The target is the nucleoid-associated protein ThvES_00016890 from Epsilonproteobacteria, or possibly one domain of it.

Target sequence: MFGKLGDLDLSEFQNAFTEMQKKVKESEAEAEEKLLKAKAGGGMVEATINGKGEFVDISIDESLSDDFDSLKILLIAVVNDALKMAKEEQKKSAMNIVSNSLGGMR

Starting minibinder: MKKKKKIEEKIEEIEKLARQAPDLFGYFKRQLGDEVDAEAIKFLDAFMVDFYEYLEKEKEKLKKEN

Co-folded model of the target and the binder:
Amino acid sequence: MFGKLGDLDLSEFQNAFTEMQKKVKESEAEAEEKLLKAKAGGGMVEATINGKGEFVDISIDESLSDDFDSLKILLIAVVNDALKMAKEEQKKSAMNIVSNSLGGMR
Amino acid sequence: MKKKKKIEEKIEEIEKLARQAPDLFGYFKRQLGDEVDAEAIKFLDAFMVDFYEYLEKEKEKLKKEN
């Protein structure tokens, strides 16, 4: 099943592990600076989230100030979309680390 | 003496890897596990088992050289 690990020299294994740890730390640091923007209602509500899944801004059009039901719907939509974007970015980064660590075996 | 010390250093390095692995596997479970269903989690768990089995086998080899 995973017998390929048994063929590695201990030194090679240790180096690959250390490089993976380094790439994970680099990825986490870069994620904090990366900004992702989700929009709902044609842009009447916008949310900005970083790659770590932390919201940094929400923008709401003034036309929604007296339409609380629409505002709630659009906020839910934009928050869910922003969270999905952040998760997709995190997965992409994690998959890149795994792919590089396997040395592009394909 | 020098060979024995080198073997002991390799065992220490293996034990260090075993101590550091939970943080690394936790990262991948968090990033990959919540949208990739139970199959991805099972794959990571199986890989973790194989990883620790490898480390134990390498420690046993080094101890038998003594």
């Amino acid at each position: 099943m995973f017998g390929k690990l048994g063929d590695l020299d201990l030194s090679e294994f240790q180096n690959a592990f250390t490089e993976m740890q380094k790439k994970v730390k680099e990825s986490e640091a870069e994620a904090e600076e990366k900004l992702l923007k989700a929009k709902a209602g044609g842009g009447m509500v916008e949310a900005t989230i970083n790659g770590k899944g932390e919201f940094v801004d929400i923008s709401i059009d003034e036309s929604l100030s007296d339409d609380f039901d629409s505002l709630k719907i659009l906020l839910i939509a934009v928050v869910n979309d922003a969270l999905k974007m952040a998760k997709e970015e995190q997965k992409k980064s994690a998959m890149n680390i795994v792919s590089n660590s396997l040395g592009g075996m394909r | 003496m020098k060979k024995k010390k080198k073997i002991e250093e390799k065992i220490e390095e293996i034990e260090k890897l075993a101590r550091q692995a939970p943080d690394l596997f936790g990262y991948f479970k968090r990033q990959l596990g919540d949208e990739v269903d139970a199959e991805a989690i099972k794959f990571l768990d199986a890989f973790m088992v194989d990883f620790y089995e490898y480390l134990e086998k390498e420690k046993e080899k080094l101890k038998k050289e003594n």

All structures and effects described here were computed, and none was measured by experiment.

## Trial 1: L32Y/F47Y

In the starting binder, L32 on helix 1 lay against target K91, A94 and M95, while F47 on helix 2 touched target L5. Making both tyrosine gave a poorer predicted binder, and the starting design remained the incumbent. The variant could not be placed reliably on the target. A hydroxyl may have been costly at either largely nonpolar site.

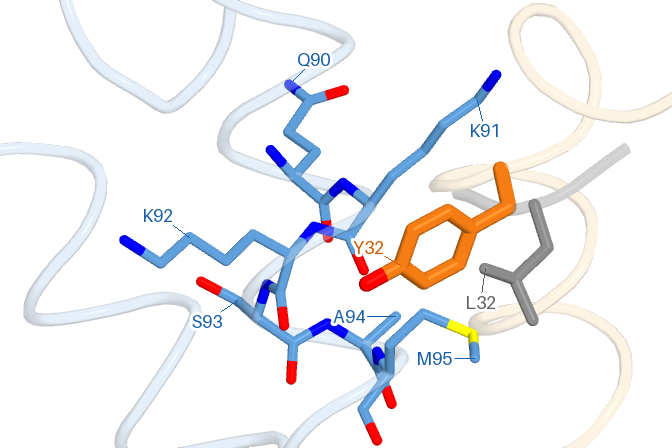
L32Y overlaid on the earlier complex near target K91, A94 and M95, with the old side chain gray, the new one orange and target residues blue. Here and below, any dashes link polar atoms that lie close in one sampled model; the discussion ignores those that don't recur across predictions.

## Trial 2: E13R

Binder E13, on helix 1, only grazed target Q14. Arginine left predicted binding essentially unchanged and was not kept. It reached target L10 and hydrogen-bonded to S11 and Q14, but such bonds, probably exposed to solvent, may gain little over bonds to water.

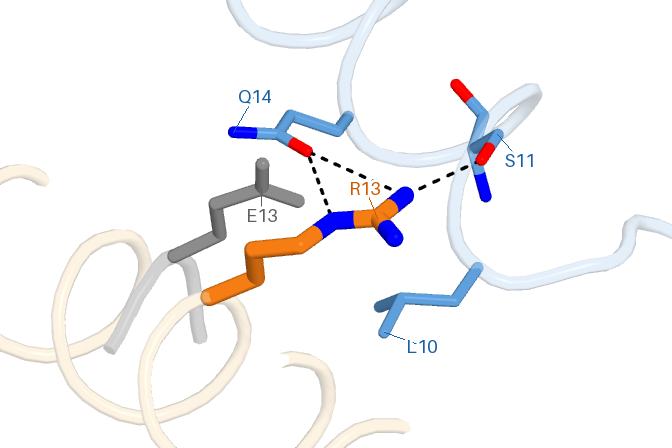
E13R with target L10, S11 and Q14.

## Trial 3: D50A

D50, on the binder's second helix, rested against target F2. Alanine was predicted to boost binding, and this variant became the incumbent. A50 met target F13, and the surrounding interface rearranged: binder F47 gained target F13 and A16, and binder F25 gained F17, although I14, L17 and Y54 of the binder each gave up a contact. Removing a carboxylate probably let this helix settle against the target's hydrophobic face.

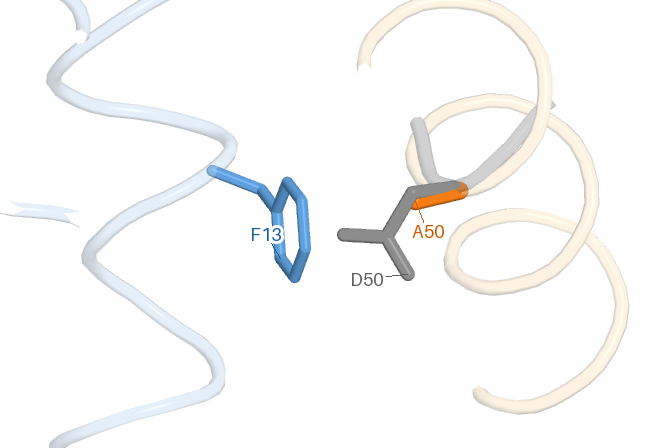
D50A beside target F13, with the old binder overlaid on the new complex.

## Trial 4: F43Y/F47L

Binder F43 touched target L102, and F47, a turn further along, now sat among target F13, A16, M20, L102 and M105. The pair of substitutions was predicted to diminish binding and was dropped. Neither new side chain held a lasting contact, and the binder shifted, separating its A50 from target F13. Loss of the well-surrounded ring at 47 was a plausible cause, though the tyrosine could have contributed.

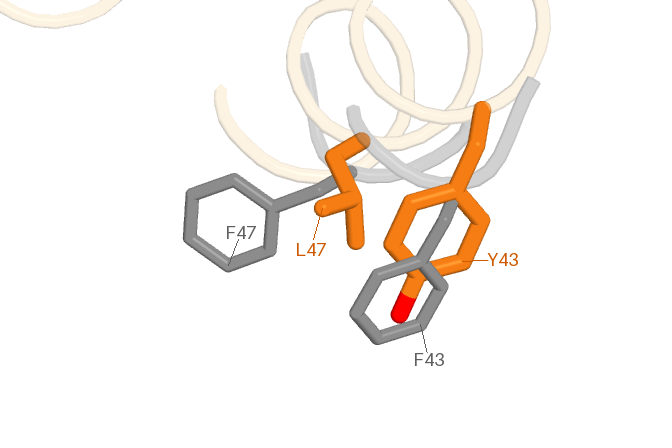
F43Y/F47L, with the old binder overlaid on the new complex.

## Trial 5: K10L

K10, on binder helix 1, had no persistent contact with the target. With leucine there, the design was a far poorer predicted binder, so the lysine stayed. No dependable binding arrangement emerged. The contacts did not explain so large an effect.

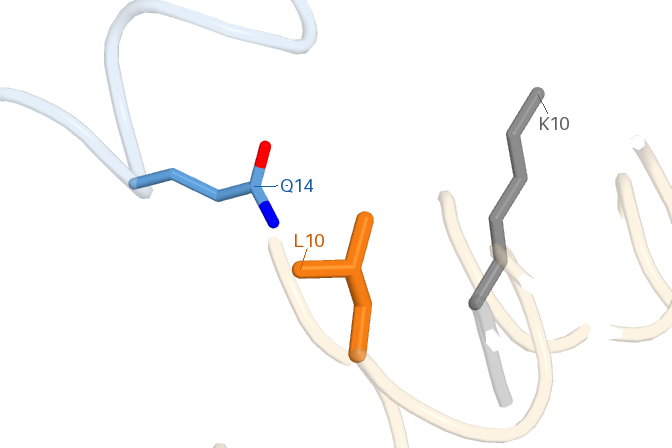
K10L overlaid on the earlier complex near target Q14.

## Trial 6: E13R

This substitution was tried again on the D50A background, where binder E13 made no regular contact with the target. Predicted binding hardly moved, and the incumbent stood. R13 hydrogen-bonded to target Q14, and binder I14 regained target L10. As before, an added polar contact here appeared to be worth little.

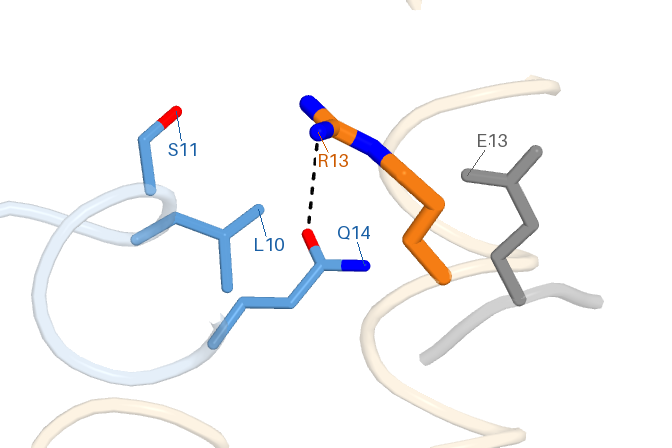
E13R alongside target L10, S11 and Q14.

## Trial 7: Q20L/Q31V

Both glutamines were on binder helix 1: Q20 lay on target F17 and hydrogen-bonded to Q21, while Q31 touched target A94. Replacing them was predicted to diminish binding sharply, and neither change was retained. The modelled complex was too uncertain to read. Leucine cannot make the side-chain hydrogen bond, and β-branched valine suits a helix less well than glutamine, so either could have been responsible.

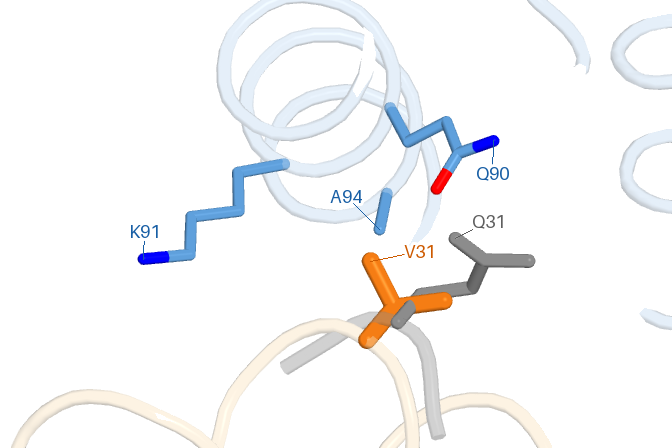
Q31V with target Q90, K91 and A94.

## Trial 8: F43I/F47L

Here aliphatic residues replaced two rings on binder helix 2, F43 against target L102 and F47 in the patch around target F13 and M20. The result was a poorer predicted binder and was set aside. I43 found no stable partner, L47 touched only target F2, and the binder moved, its A21 and F25 both leaving target F17. The shift resembled the outcome of trial 4, casting suspicion on the shared F47L.

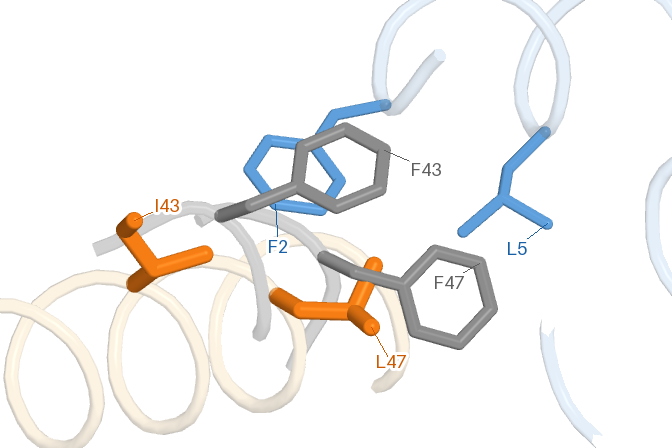
F43I/F47L near target F2 and L5, with the old binder overlaid on the new complex.

## Trial 9: F47L

Binder F47, in contact with target F13, A16, M20, L102 and M105, was now changed alone. Leucine was predicted to diminish binding, and phenylalanine was retained. L47 exchanged that whole patch for target F2, while binder F25, A50 and Y54 lost target F17, F13 and L10, respectively. Leucine is hydrophobic too, so what the site seemed to need was the reach and broad face of the ring.

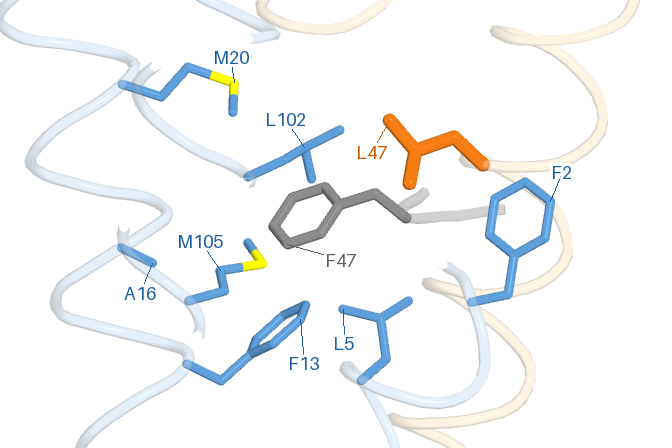
F47L among target F2, L5, F13, A16, M20, L102 and M105.

## Trial 10: E58L

E58, late in binder helix 2, just brushed target L10. The leucine variant was a poorer predicted binder and went no further. L58 did not engage the target; binder F47 gained target F17, but binder Q20 and F25 lost it, and binder Y54 lost its hydrogen bond to the backbone of target L10. The added hydrophobic surface apparently found nothing to cover, though the distant changes had no obvious cause.

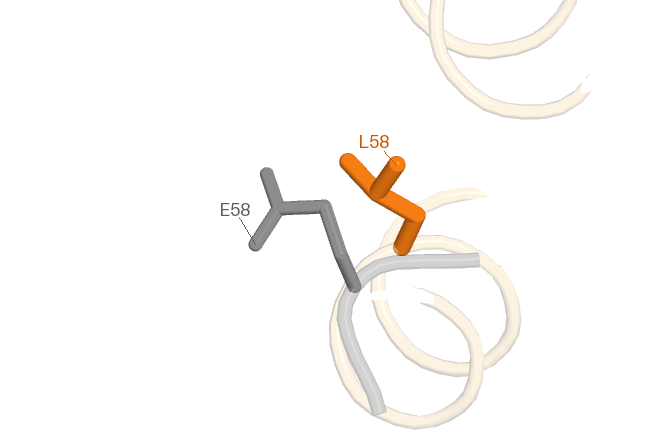
E58L, with the old binder overlaid on the new complex.

## Trial 11: D23E/F43I

Binder D23, on helix 1, had no sustained target contact, and F43 touched target L102. Together the substitutions were predicted to boost binding, giving a new incumbent. E23 still stayed clear of the target, whereas I43 reached both V98 and L102, and binder I14 recovered target L10. Isoleucine may have fitted this aliphatic surface well with F47 in place, unlike in trial 8. Glutamate also favors helices more than aspartate does, so the credit could not be assigned.

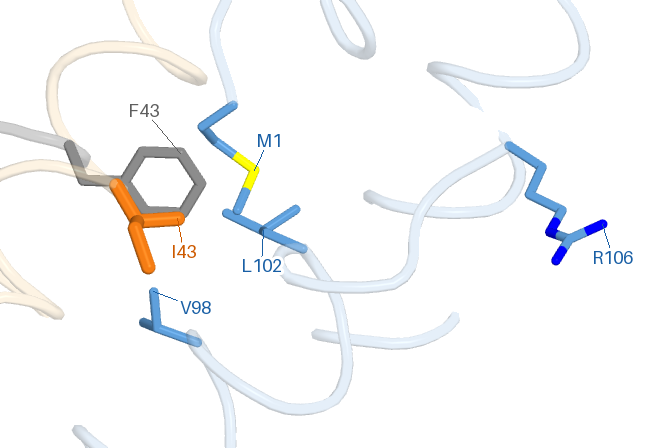
F43I with target M1, V98, L102 and R106.

## Trial 12: F28Y

F28, on binder helix 1, bridged target M20 and V24 on one side and A94, I97 and V98 on the other. Adding a hydroxyl produced a much poorer predicted binder, which was rejected. Y28 kept the same neighbors, although binder L44 lost target V98. The likely penalty was burial of a polar group among side chains that could not hydrogen-bond to it.

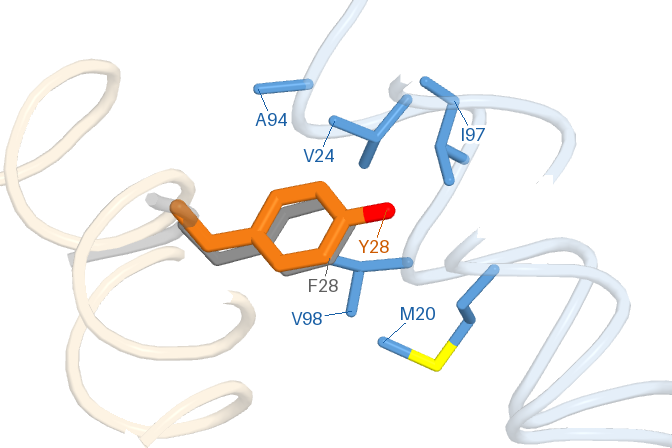
F28Y among target M20, V24, A94, I97 and V98.

## Trial 13: Q31D

Binder Q31, whose contact was target A94, was this time changed by itself. Aspartate was predicted to diminish binding greatly, and the incumbent was unchanged. The prediction did not settle on a credible complex. Like valine in trial 7, aspartate is shorter than glutamine and less suited to a helix, and it would also have brought a charge close to a nonpolar surface.

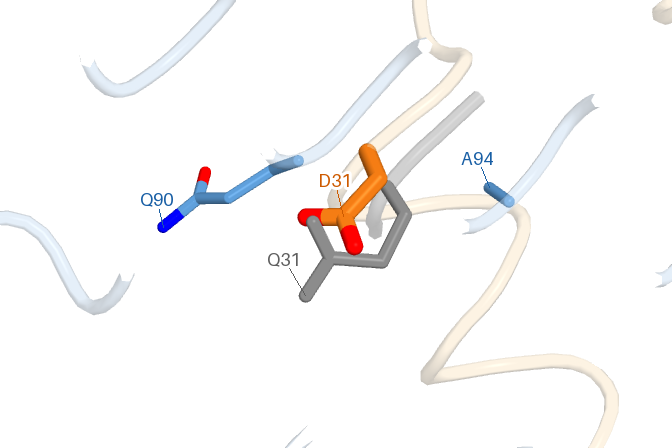
Q31D with target Q90 and A94.

## Trial 14: L32F

In the incumbent, binder L32 lay against target A94 and M95. Phenylalanine made a better predicted binder and was carried forward. The ring kept both contacts and extended to target V98; binder A38 also gained target M95, and the hydrogen bond from binder Q20 to target Q21 reappeared. A larger, wholly nonpolar side chain probably covered this part of the target helix more fully.

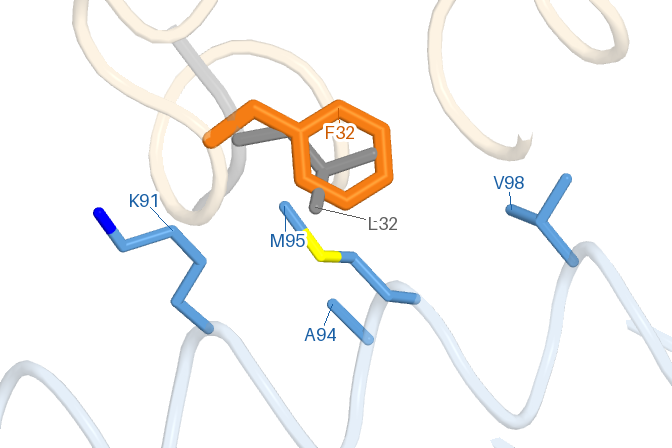
L32F with target K91, A94, M95 and V98.

## Trial 15: F32Y

The binder's new F32, touching target A94, M95 and V98, was next given a hydroxyl. This was predicted to diminish binding, so F32 stayed. Y32 hydrogen-bonded to the backbone of target A94 but no longer reached V98, and binder A38 lost target M95, while binder E39 gained target R106. The hydrogen bond apparently did not repay the lost packing, consistent with the tyrosine variant in trial 1.

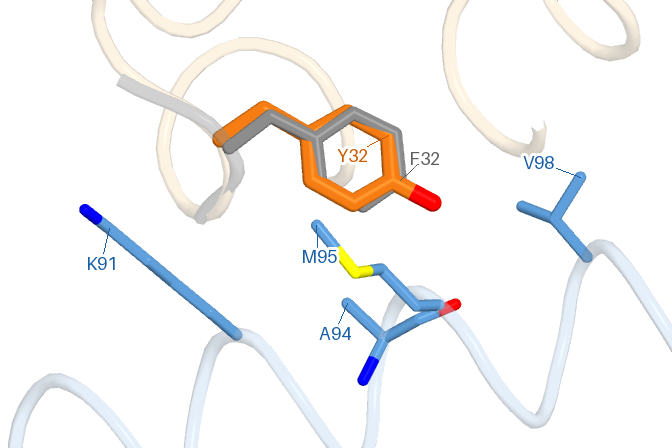
F32Y with target K91, A94, M95 and V98.

## Trial 16: A40D/I41V

Near the start of binder helix 2, A40 touched target M95 and V98, and I41 made only glancing contact with M95. The double substitution was predicted to boost binding and became the incumbent. D40 kept alanine's contacts and added target S99, while V41 remained marginal. Some interactions disappeared, including a salt bridge between binder E35 and target K91. Aspartate can stabilize the N-terminal end of a helix, which may have helped, but neither change was tested alone.

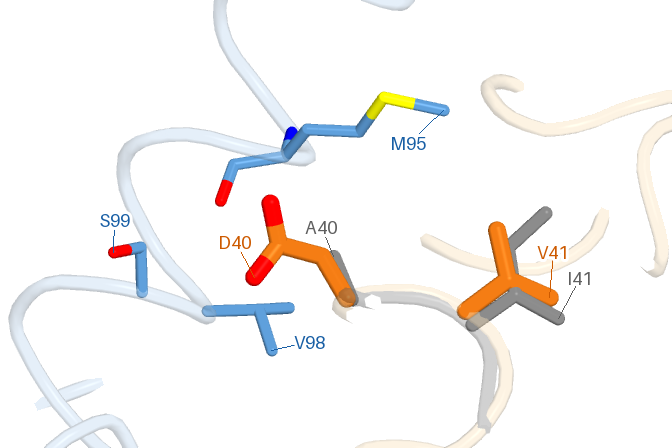
A40D/I41V with target M95, V98 and S99.

## Trial 17: L24I/F51A

Binder L24, on helix 1, lay on target F17, M20 and Q21, and F51, on helix 2, met target F13 and F17. This variant was a far poorer predicted binder and was discarded. It had no well-defined position on the target. Removing the ring probably left a cavity beside the target's phenylalanines, and branching at 24 may have disturbed the same cluster.

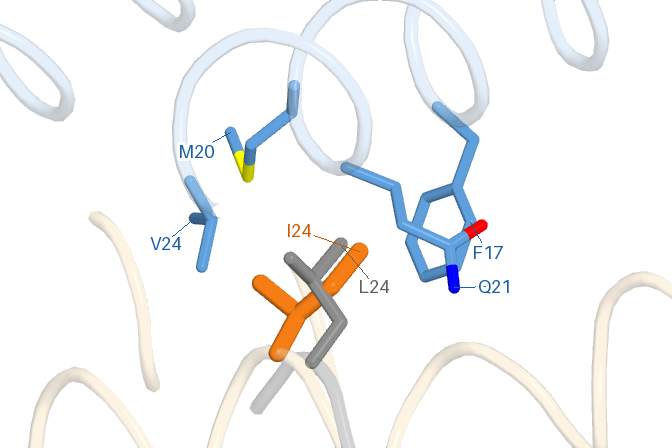
L24I with target F17, M20, Q21 and V24.

## Trial 18: F47L

With the accumulated substitutions in place, binder F47 still occupied the patch formed by target F13, A16, M20, L102 and M105. Leucine was predicted to diminish binding severely and was not adopted. L47 held only L102 from that patch and picked up target F2. Despite some new contacts elsewhere, binder A21 and F25 lost target F17, again suggesting that the ring at 47 organized the packing around it.

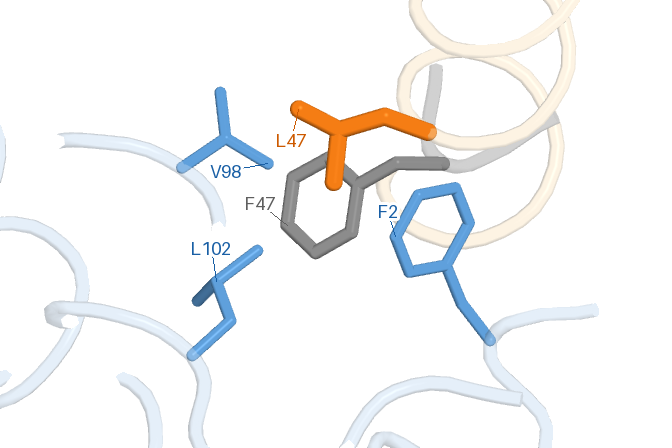
F47L near target F2, V98 and L102, with the old binder overlaid on the new complex.

## The final design and what the target favors

The best design overall came from trial 16 and carried D23E/L32F/A40D/I41V/F43I/D50A. It was a far better predicted binder than the start, with a confidently modelled interface.

Final sequence: MKKKKKIEEKIEEIEKLARQAPELFGYFKRQFGDEVDAEDVKILDAFMVAFYEYLEKEKEKLKKEN

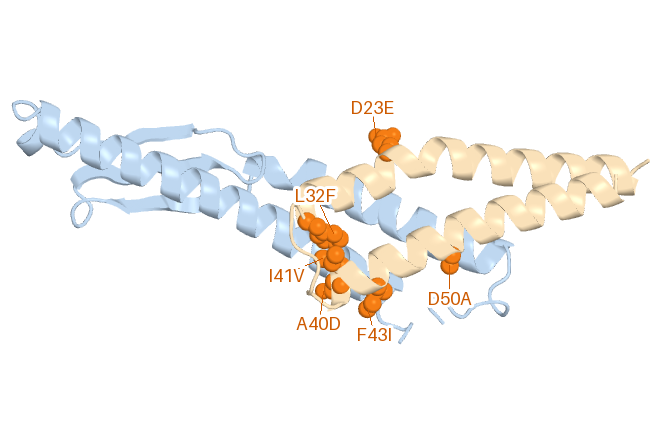
The final complex, with the target pale blue, the binder pale orange and the side chains that differ from the start as orange spheres.

The predictions favored a continuous hydrophobic face across two helical stretches of the target, F13 to V24 and A94 to L102. Phenylalanine was preferred at binder 28, which bridged them, at 47, which spanned target F13, A16, M20, L102 and M105, and at 32, against target A94 and M95. Binder L24, F25 and F51 gathered around target F17, and Y54 hydrogen-bonded to the backbone of target L10, though none of these was tested singly.

Around that core, the predictions favored small, uncharged alanine at binder 50 and retention of glutamine at 31. Isoleucine at 43 and aspartate at 40 belonged to the better predicted binders, but each arrived with a second substitution.

The changes to avoid, on these predictions, were a hydroxyl on the binder's rings at 28 or 32, leucine in place of the ring at 47, aspartate at 31, and leucine at the peripheral positions 10 and 58. Extra hydrogen bonds from binder position 13 brought no clear predicted gain.